Q: The target is the phosphocarrier protein HPr from Silvimonas: MHSETFVFTDEAGLHTRPAASLVQLARTLKAEILLQRAGKSAPATNLIKLMGLGIVQGDEVTILAEGEDAADAVRQVRELFGVTHG

The starting binder is an antibody Fv: VH: EVQLVESGGGLVQPGGSLRLSCAASGFSLNDYEIHWVRQAPGKGLEWVASIIPKVGLISYADSVKGRFTISADTSKNTAYLQMNSLRAEDTAVYYCARLDDDDDSGFGPLGLAYWGQGTLVTVSS VL: DIQMTQSPSSLSASVGDRVTITCRASQSDGSNALAWYQQKPGKAPKLLIYSNRYLYSGVPSRFSGSRSGTDFTLTISSLQPEDFATYYCQQWGEGFTLTFGQGTKVELK

In silico complex, binder last:
Amino acid sequence: MHSETFVFTDEAGLHTRPAASLVQLARTLKAEILLQRAGKSAPATNLIKLMGLGIVQGDEVTILAEGEDAADAVRQVRELFGVTHG
Amino acid sequence: EVQLVESGGGLVQPGGSLRLSCAASGFSLNDYEIHWVRQAPGKGLEWVASIIPKVGLISYADSVKGRFTISADTSKNTAYLQMNSLRAEDTAVYYCARLDDDDDSGFGPLGLAYWGQGTLVTVSS
Amino acid sequence: DIQMTQSPSSLSASVGDRVTITCRASQSDGSNALAWYQQKPGKAPKLLIYSNRYLYSGVPSRFSGSRSGTDFTLTISSLQPEDFATYYCQQWGEGFTLTFGQGTKVELK
Repeated sequence: MHSETFVFTDEAGLHTRPAASLVQLARTLKAEILLQRAGKSAPATNLIKLMGLGIVQGDEVTILAEGEDAADAVRQVRELFGVTHG
Repeated sequence: EVQLVESGGGLVQPGGSLRLSCAASGFSLNDYEIHWVRQAPGKGLEWVASIIPKVGLISYADSVKGRFTISADTSKNTAYLQMNSLRAEDTAVYYCARLDDDDDSGFGPLGLAYWGQGTLVTVSS
Repeated sequence: DIQMTQSPSSLSASVGDRVTITCRASQSDGSNALAWYQQKPGKAPKLLIYSNRYLYSGVPSRFSGSRSGTDFTLTISSLQPEDFATYYCQQWGEGFTLTFGQGTKVELK
């Protein structure tokens, strides 16, 4: 298991376009991935649940990955959002 | 009770058109990812198209792009598959299916858990 | 695009047998998002396994799934009479697409 917490920076929050990009990535990865915010989680493979987290600019978001290549999965997800390790 | 009911199948000539319906009950269609999957007689399953009505996100198999259109009318809780320029190889039972995401187990299911009974489309001269 | 090849195309088995069906992805890295379905004649498919290893609700524990590289395996530890059916794997592809394997028919010996 591997995780990383970062501050979400996109002014528009986790809207349809960035959420869909994450879903597309997550559905092809070996590791299983969650996003977590404010004590709630959503699987990175489910667009509607991801958008339901209500992530906006400035929120603390945690990427959690389990399985084969979990560290690489966290790295790829973090790179989608253009953030540095916090 | 979650149910999906397909209708609109029938016999149609090559080059013709047909519209299939997938009536949903027991859940709001707007909140789920809906898929069309077909099965030619004696053959395996073939994915056709998907829609996420809430956000209007649509995907098609290469074999149907430009000929088929998936849509949804959330006021009728119904998805549609408009099939144009039909070919003999489009002959199949057409299923609609819902991606299951109701589980709070963290990672959740990622599979087509609810299916309709199917509707037969026959494309023949 | 990921292509899925199931093997065998069909098999004959007796009640009580251990049955193994393999689904191989065309790309070496494989995905853990693979699902398995059971289909009986005249019926819609039923979801058995999601994320290559988790049992869907109500599925008997004699069914299990595993992955080794690009090989995904469905195992029935002790075949029951109701398990004679056709089995399909399903993988997710790019752009919210998905692909089914060609199917494996399990028949009574």

How does it sit?

A: Every structure and outcome here is computed, not measured. H: and L: mark the binder's heavy and light chains, each numbered sequentially; unprefixed residues are the target's.

On one target helix, R27 forms a salt bridge with H:E33 and lies against H:L110, L:W92 and L:F96, which also covers A20, V23 and Q24. H:F107 rests on the strand residues E32, I33, L34 and E66, while L:R53 and L:Y54 bond to E32. CDR-H2 meets T16, L47, I48 and M51.

Q: Give me a call on round 1, H:E33D+L:S31I: keep, cut or indifferent?

A: Cut; predicted binding worsens greatly, and no reliable pose emerges. The shorter aspartate may not reach R27, and isoleucine lacks the hydroxyl that serine offers R27's backbone. Neither mutation can be blamed alone.

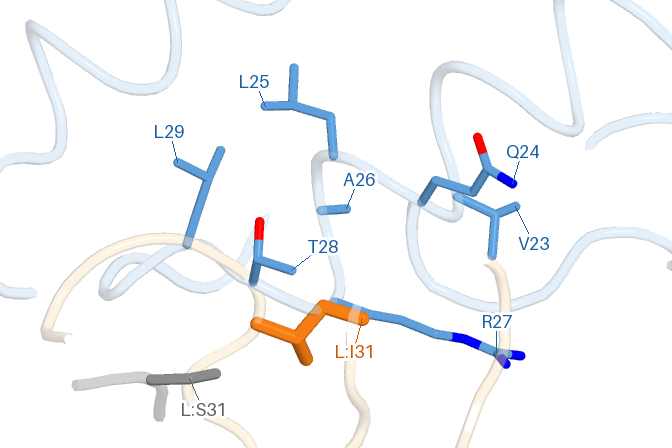
L:S31I overlaid on the earlier pose beside target residues V23 to L29, with the old side chain gray, the new one orange and the target blue. Throughout, dashed lines are the polar contacts of just the one model drawn; a bond that most other predictions lack is treated as absent in the text.

Q: Would you expect round 2, H:D101S+H:L110I+L:G95S+L:F96D, to help the binder engage?

A: No, it should hinder engagement severely; the model cannot place the binder with confidence. Aspartate puts a charge where L:F96 covered a partly nonpolar helix face, a plausible cost. But H:D101's hold on K49 and H:L110's packing are also at stake.

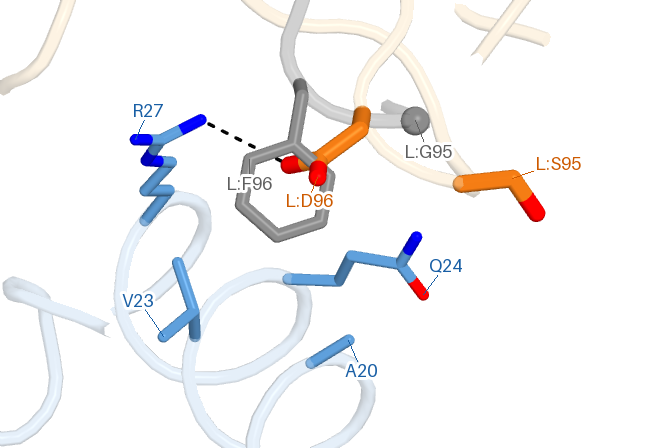
L:F96D and L:G95S with A20, V23, Q24 and R27.

Q: Does round 3, L:S31H, make the association less stable?

A: No, predicted stability is about the same. Histidine still rests on T28 but drops the hydrogen bond to R27's backbone. Elsewhere, H:V55 leaves T16 and H:D101 loses its backbone bond to K49. Serine's bond seems dispensable, and the serine stays only for lack of a gain.

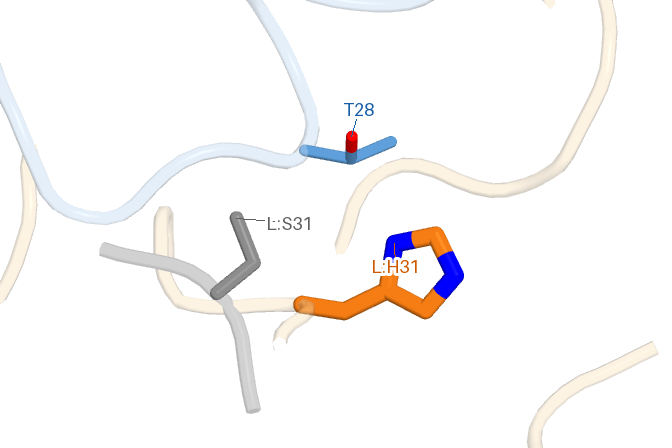
L:S31H beside T28, with the old binder overlaid on the new pose.

Q: I need a binder at least as good as the running best. Does round 4, H:L110M+L:G30E, clear that bar?

A: No, it is predicted to fall short. Methionine meets R27 and T45 as leucine did, and the glutamate only grazes K30, forming no salt bridge. The same T16 and K49 contacts go as in round 3, where their loss was tolerated, so the contacts leave this decline unexplained.

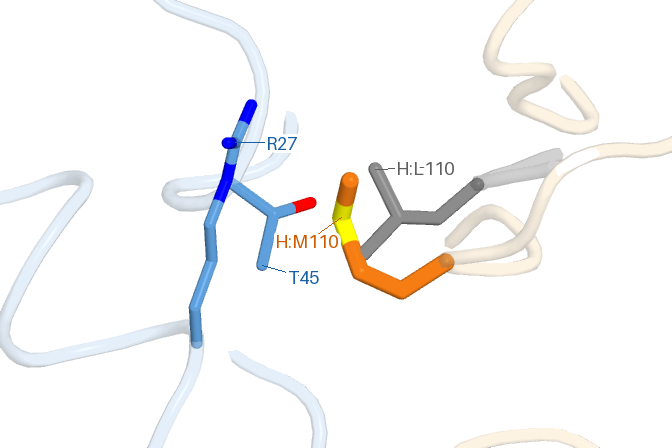
H:L110M with R27 and T45.

Q: What is the call on round 5, H:L99W+L:G93N+L:G95L+L:F96D?

A: Cut; modelled binding is far worse, with no dependable pose. Aspartate again replaces the ring on the helix. The other three positions had little or no target contact, though their larger side chains might crowd the loops.

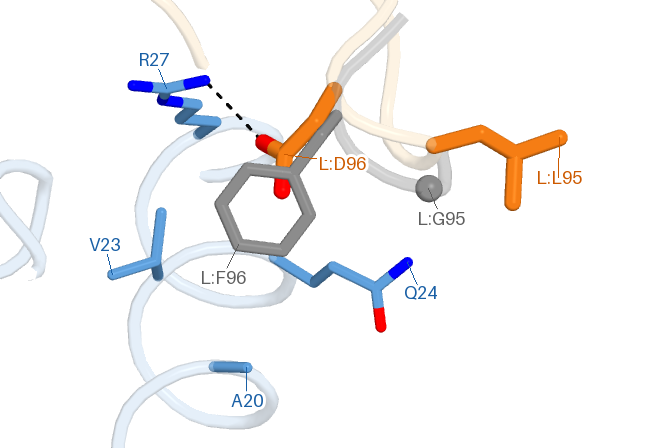
L:F96D and L:G95L with A20, V23, Q24 and R27.

Q: Would you expect round 6, H:G106P, to help?

A: Yes, it should help, and it becomes the running best. Glycine brushed L34 and P43, and proline brushes only L34, so added contact is not the explanation. Proline restricts the backbone and may steady CDR-H3 right beside H:F107.

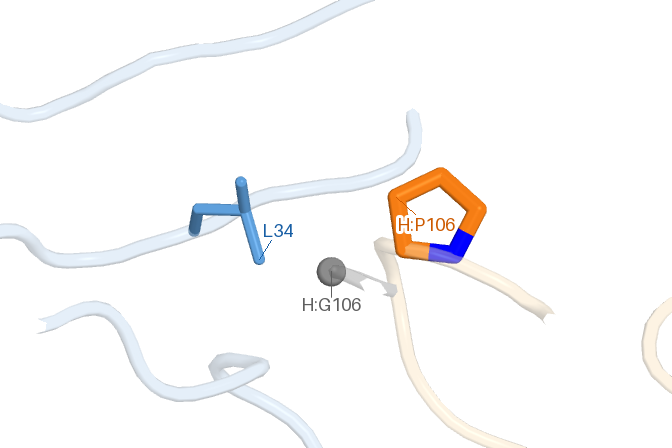
H:G106P beside L34.

Q: Does round 7, H:D101G+H:G108R+L:D29R+L:G95F, destabilize the association?

A: Yes, it is predicted to be much less stable. Position H:101 lets go of K49, H:L110 leaves R27 and T45, and H:K54 leaves I48. The new arginines and phenylalanine only skim the target. H:P109 gains T45 and L:N32 bonds to A31's backbone, apparently too little to compensate.

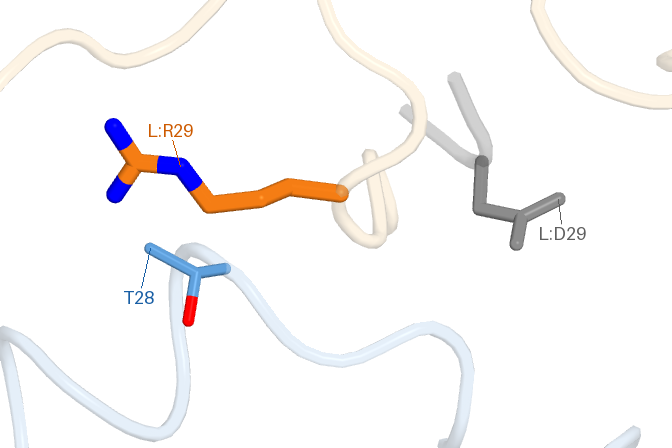
L:D29R beside T28, with the old binder overlaid on the new pose.

Q: Does round 8, H:G108M+L:D29Y+L:G30V+L:G95L, at least match the running best?

A: No, it falls far short in the prediction. Methionine gains packing on N46, tyrosine on T28, and L:F96 on L47. However, L:R53 loses its salt bridge to E32, L:Y54 stops packing there, and H:F107 leaves E66. The added bulk may trade a good fit on the strands for peripheral contacts.

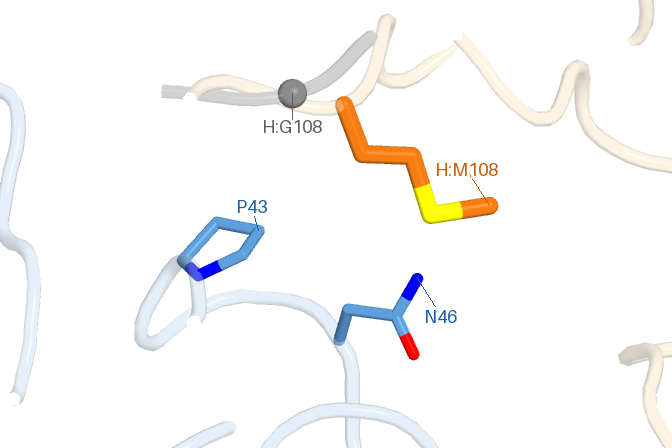
H:G108M with P43 and N46.

Q: Keep, cut or indifferent on round 9, H:L99V+H:D101Y+L:A33Y+L:F96W?

A: Cut; predicted binding drops sharply and the pose is uncertain. Three large aromatics arrive where smaller residues met K49, R27 and the surrounding helix. Crowding is possible, but no single mutation is isolated.

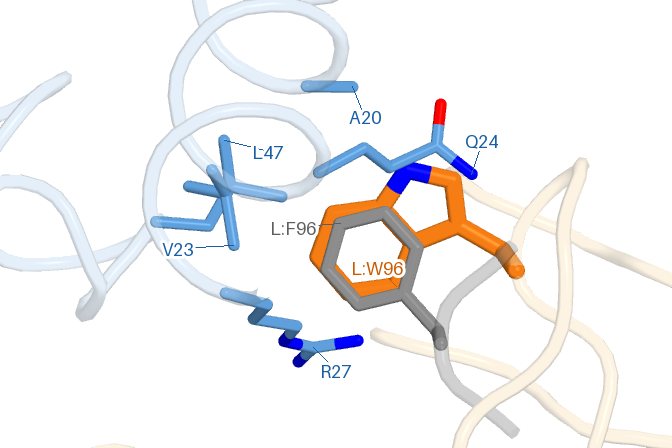
L:F96W with A20, V23, Q24, R27 and L47.

Q: Should round 10, H:I34M, help engagement?

A: No, modelled engagement seems unaffected. Neither side chain at this CDR-H1 position makes lasting contact with the target, which fits a neutral swap. Isoleucine stays.

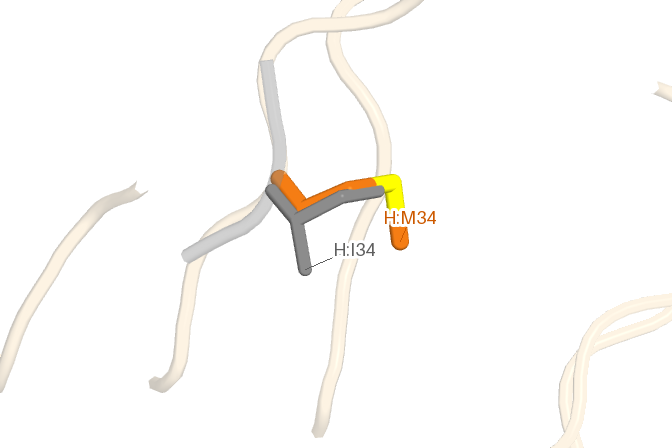
H:I34M, with no target residue near enough to draw.

Q: Does round 11, H:L57I+L:G30D+L:A33Y+L:E94S, make the association less stable?

A: No, it is predicted to become more stable, and all four mutations enter the running best. L:A33 touched just R27; tyrosine adds E32 and T45 and hydrogen-bonds to A31's backbone, its ring and hydroxyl suiting this mixed surface. L:D30 forms a salt bridge with K30, although L:N32 loses its bond to that residue's backbone. H:I57 and L:S94 make only glancing contacts.

The tyrosine and aspartate are the likeliest contributors, though neither is tested alone. Round 9 had the same tyrosine, so its companions probably caused that setback.

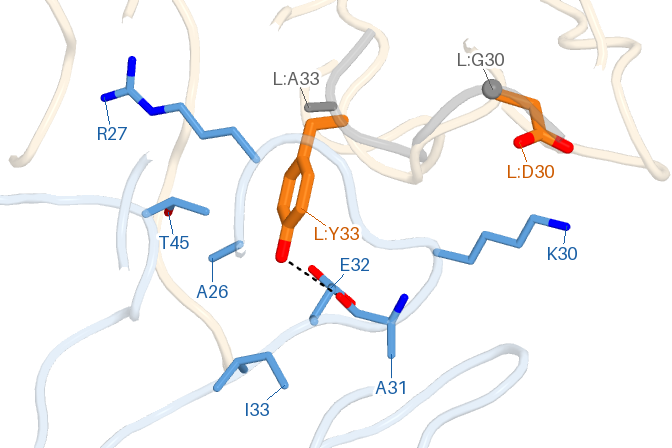
L:A33Y and L:G30D with A26, R27, K30, A31, E32, I33 and T45.

Q: Does round 12, H:F107G+H:G108T+H:P109S+L:S31K, clear the bar set by the running best?

A: No, predicted binding is weaker. The ring spanning E32, I33, L34 and E66 gives way to a glycine that merely grazes E32, probably more than threonine's new packing on T45 can repay. L:K31 also loses serine's bond to R27 and most contact with T28, and L:N32 loses its backbone bond to L29.

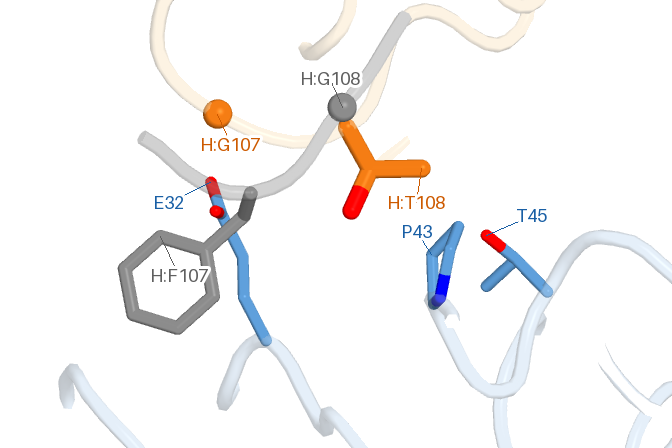
H:F107G and H:G108T with E32, P43 and T45, the old binder overlaid on the new pose.

Q: Your call on round 13, L:D30Q+L:Y33N+L:W92D+L:F96S?

A: Cut; computed binding is far worse, without a trustworthy pose. Three aromatics around R27 become small polar residues, and the charge that paired with K30 disappears. Arginine's flat guanidinium and aliphatic stem pack well against rings, so stripping them away plausibly undoes the site.

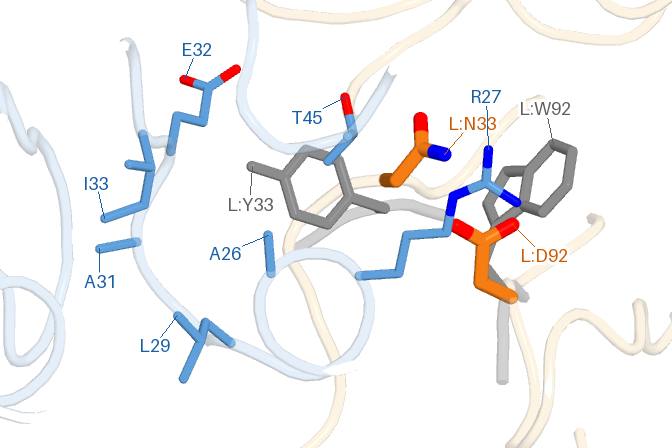
L:Y33N and L:W92D overlaid on the earlier pose, with A26, R27, L29, A31, E32, I33 and T45.

Q: Would you expect round 14, L:S51A, to help?

A: No, it should hinder engagement. This CDR-L2 serine lightly touches E32, and alanine makes no lasting contact. The hydroxyl may suit the acidic neighbor or support the loop, but so faint a contact explains little.

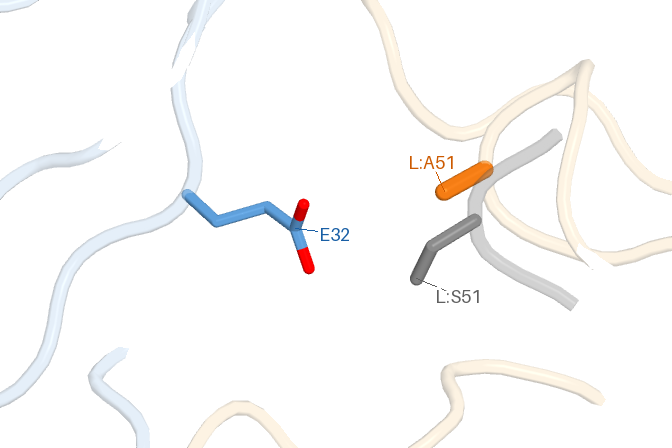
L:S51A beside E32.

Q: Does round 15, H:S105R+L:N52A, make the association less stable?

A: No, predicted stability rises, and both mutations are kept. H:S105 had no steady contact, whereas the long, positive arginine forms a salt bridge with E32. Position L:52 stays off the target. L:N32 regains its bond to K30's backbone, but the L:R53–E32 and L:D30–K30 salt bridges and L:Y54's packing on E32 are lost. Arginine may be a better-placed partner for E32, though the alanine could contribute indirectly.

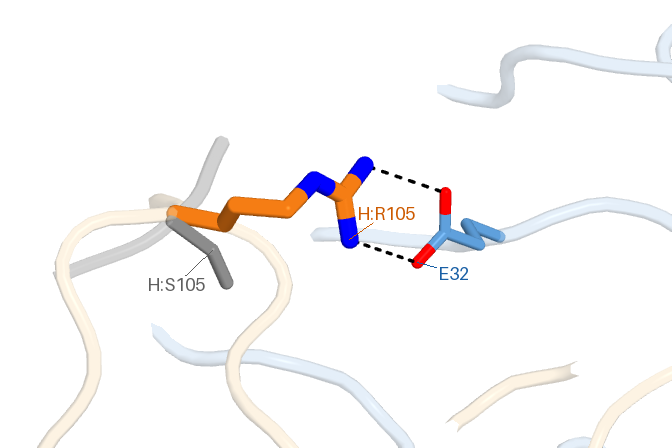
H:S105R beside E32.

Q: Which design is best overall?

A: The round 15 design, with a confident modelled interface and far better predicted binding than the start. It carries H:L57I+H:S105R+H:G106P+L:G30D+L:A33Y+L:N52A+L:E94S: VH: EVQLVESGGGLVQPGGSLRLSCAASGFSLNDYEIHWVRQAPGKGLEWVASIIPKVGIISYADSVKGRFTISADTSKNTAYLQMNSLRAEDTAVYYCARLDDDDDRPFGPLGLAYWGQGTLVTVSS VL: DIQMTQSPSSLSASVGDRVTITCRASQSDDSNYLAWYQQKPGKAPKLLIYSARYLYSGVPSRFSGSRSGTDFTLTISSLQPEDFATYYCQQWGSGFTLTFGQGTKVELK

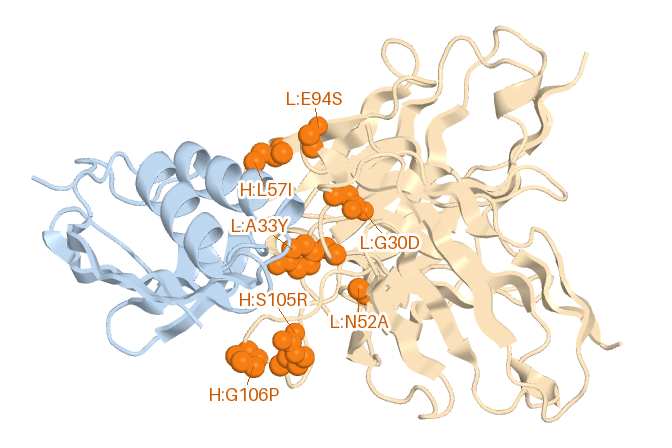
The final complex, target pale blue and binder pale orange, with side chains that differ from the start as orange spheres.

Q: What does this target want from a binder?

A: The predictions favor surrounding R27 with an acid at H:E33, aromatics at L:Y33, L:W92 and L:F96, and aliphatic packing from H:L110. On the strands they favor a ring at H:F107, a proline just before it, and a positive partner for E32, here H:R105, with L:S51 left intact. H:D101 holds K49, and the nonpolar H:I52 and H:V55 cover L47, I48 and M51.

They disfavor stripping those aromatics or loading the nearby loops with several bulky residues at once. Every variant that replaces L:F96 loses a reliable pose, though each carries other mutations too. Extra contacts at the rim appear to be a poor trade when they disturb the hold on R27 or the strands.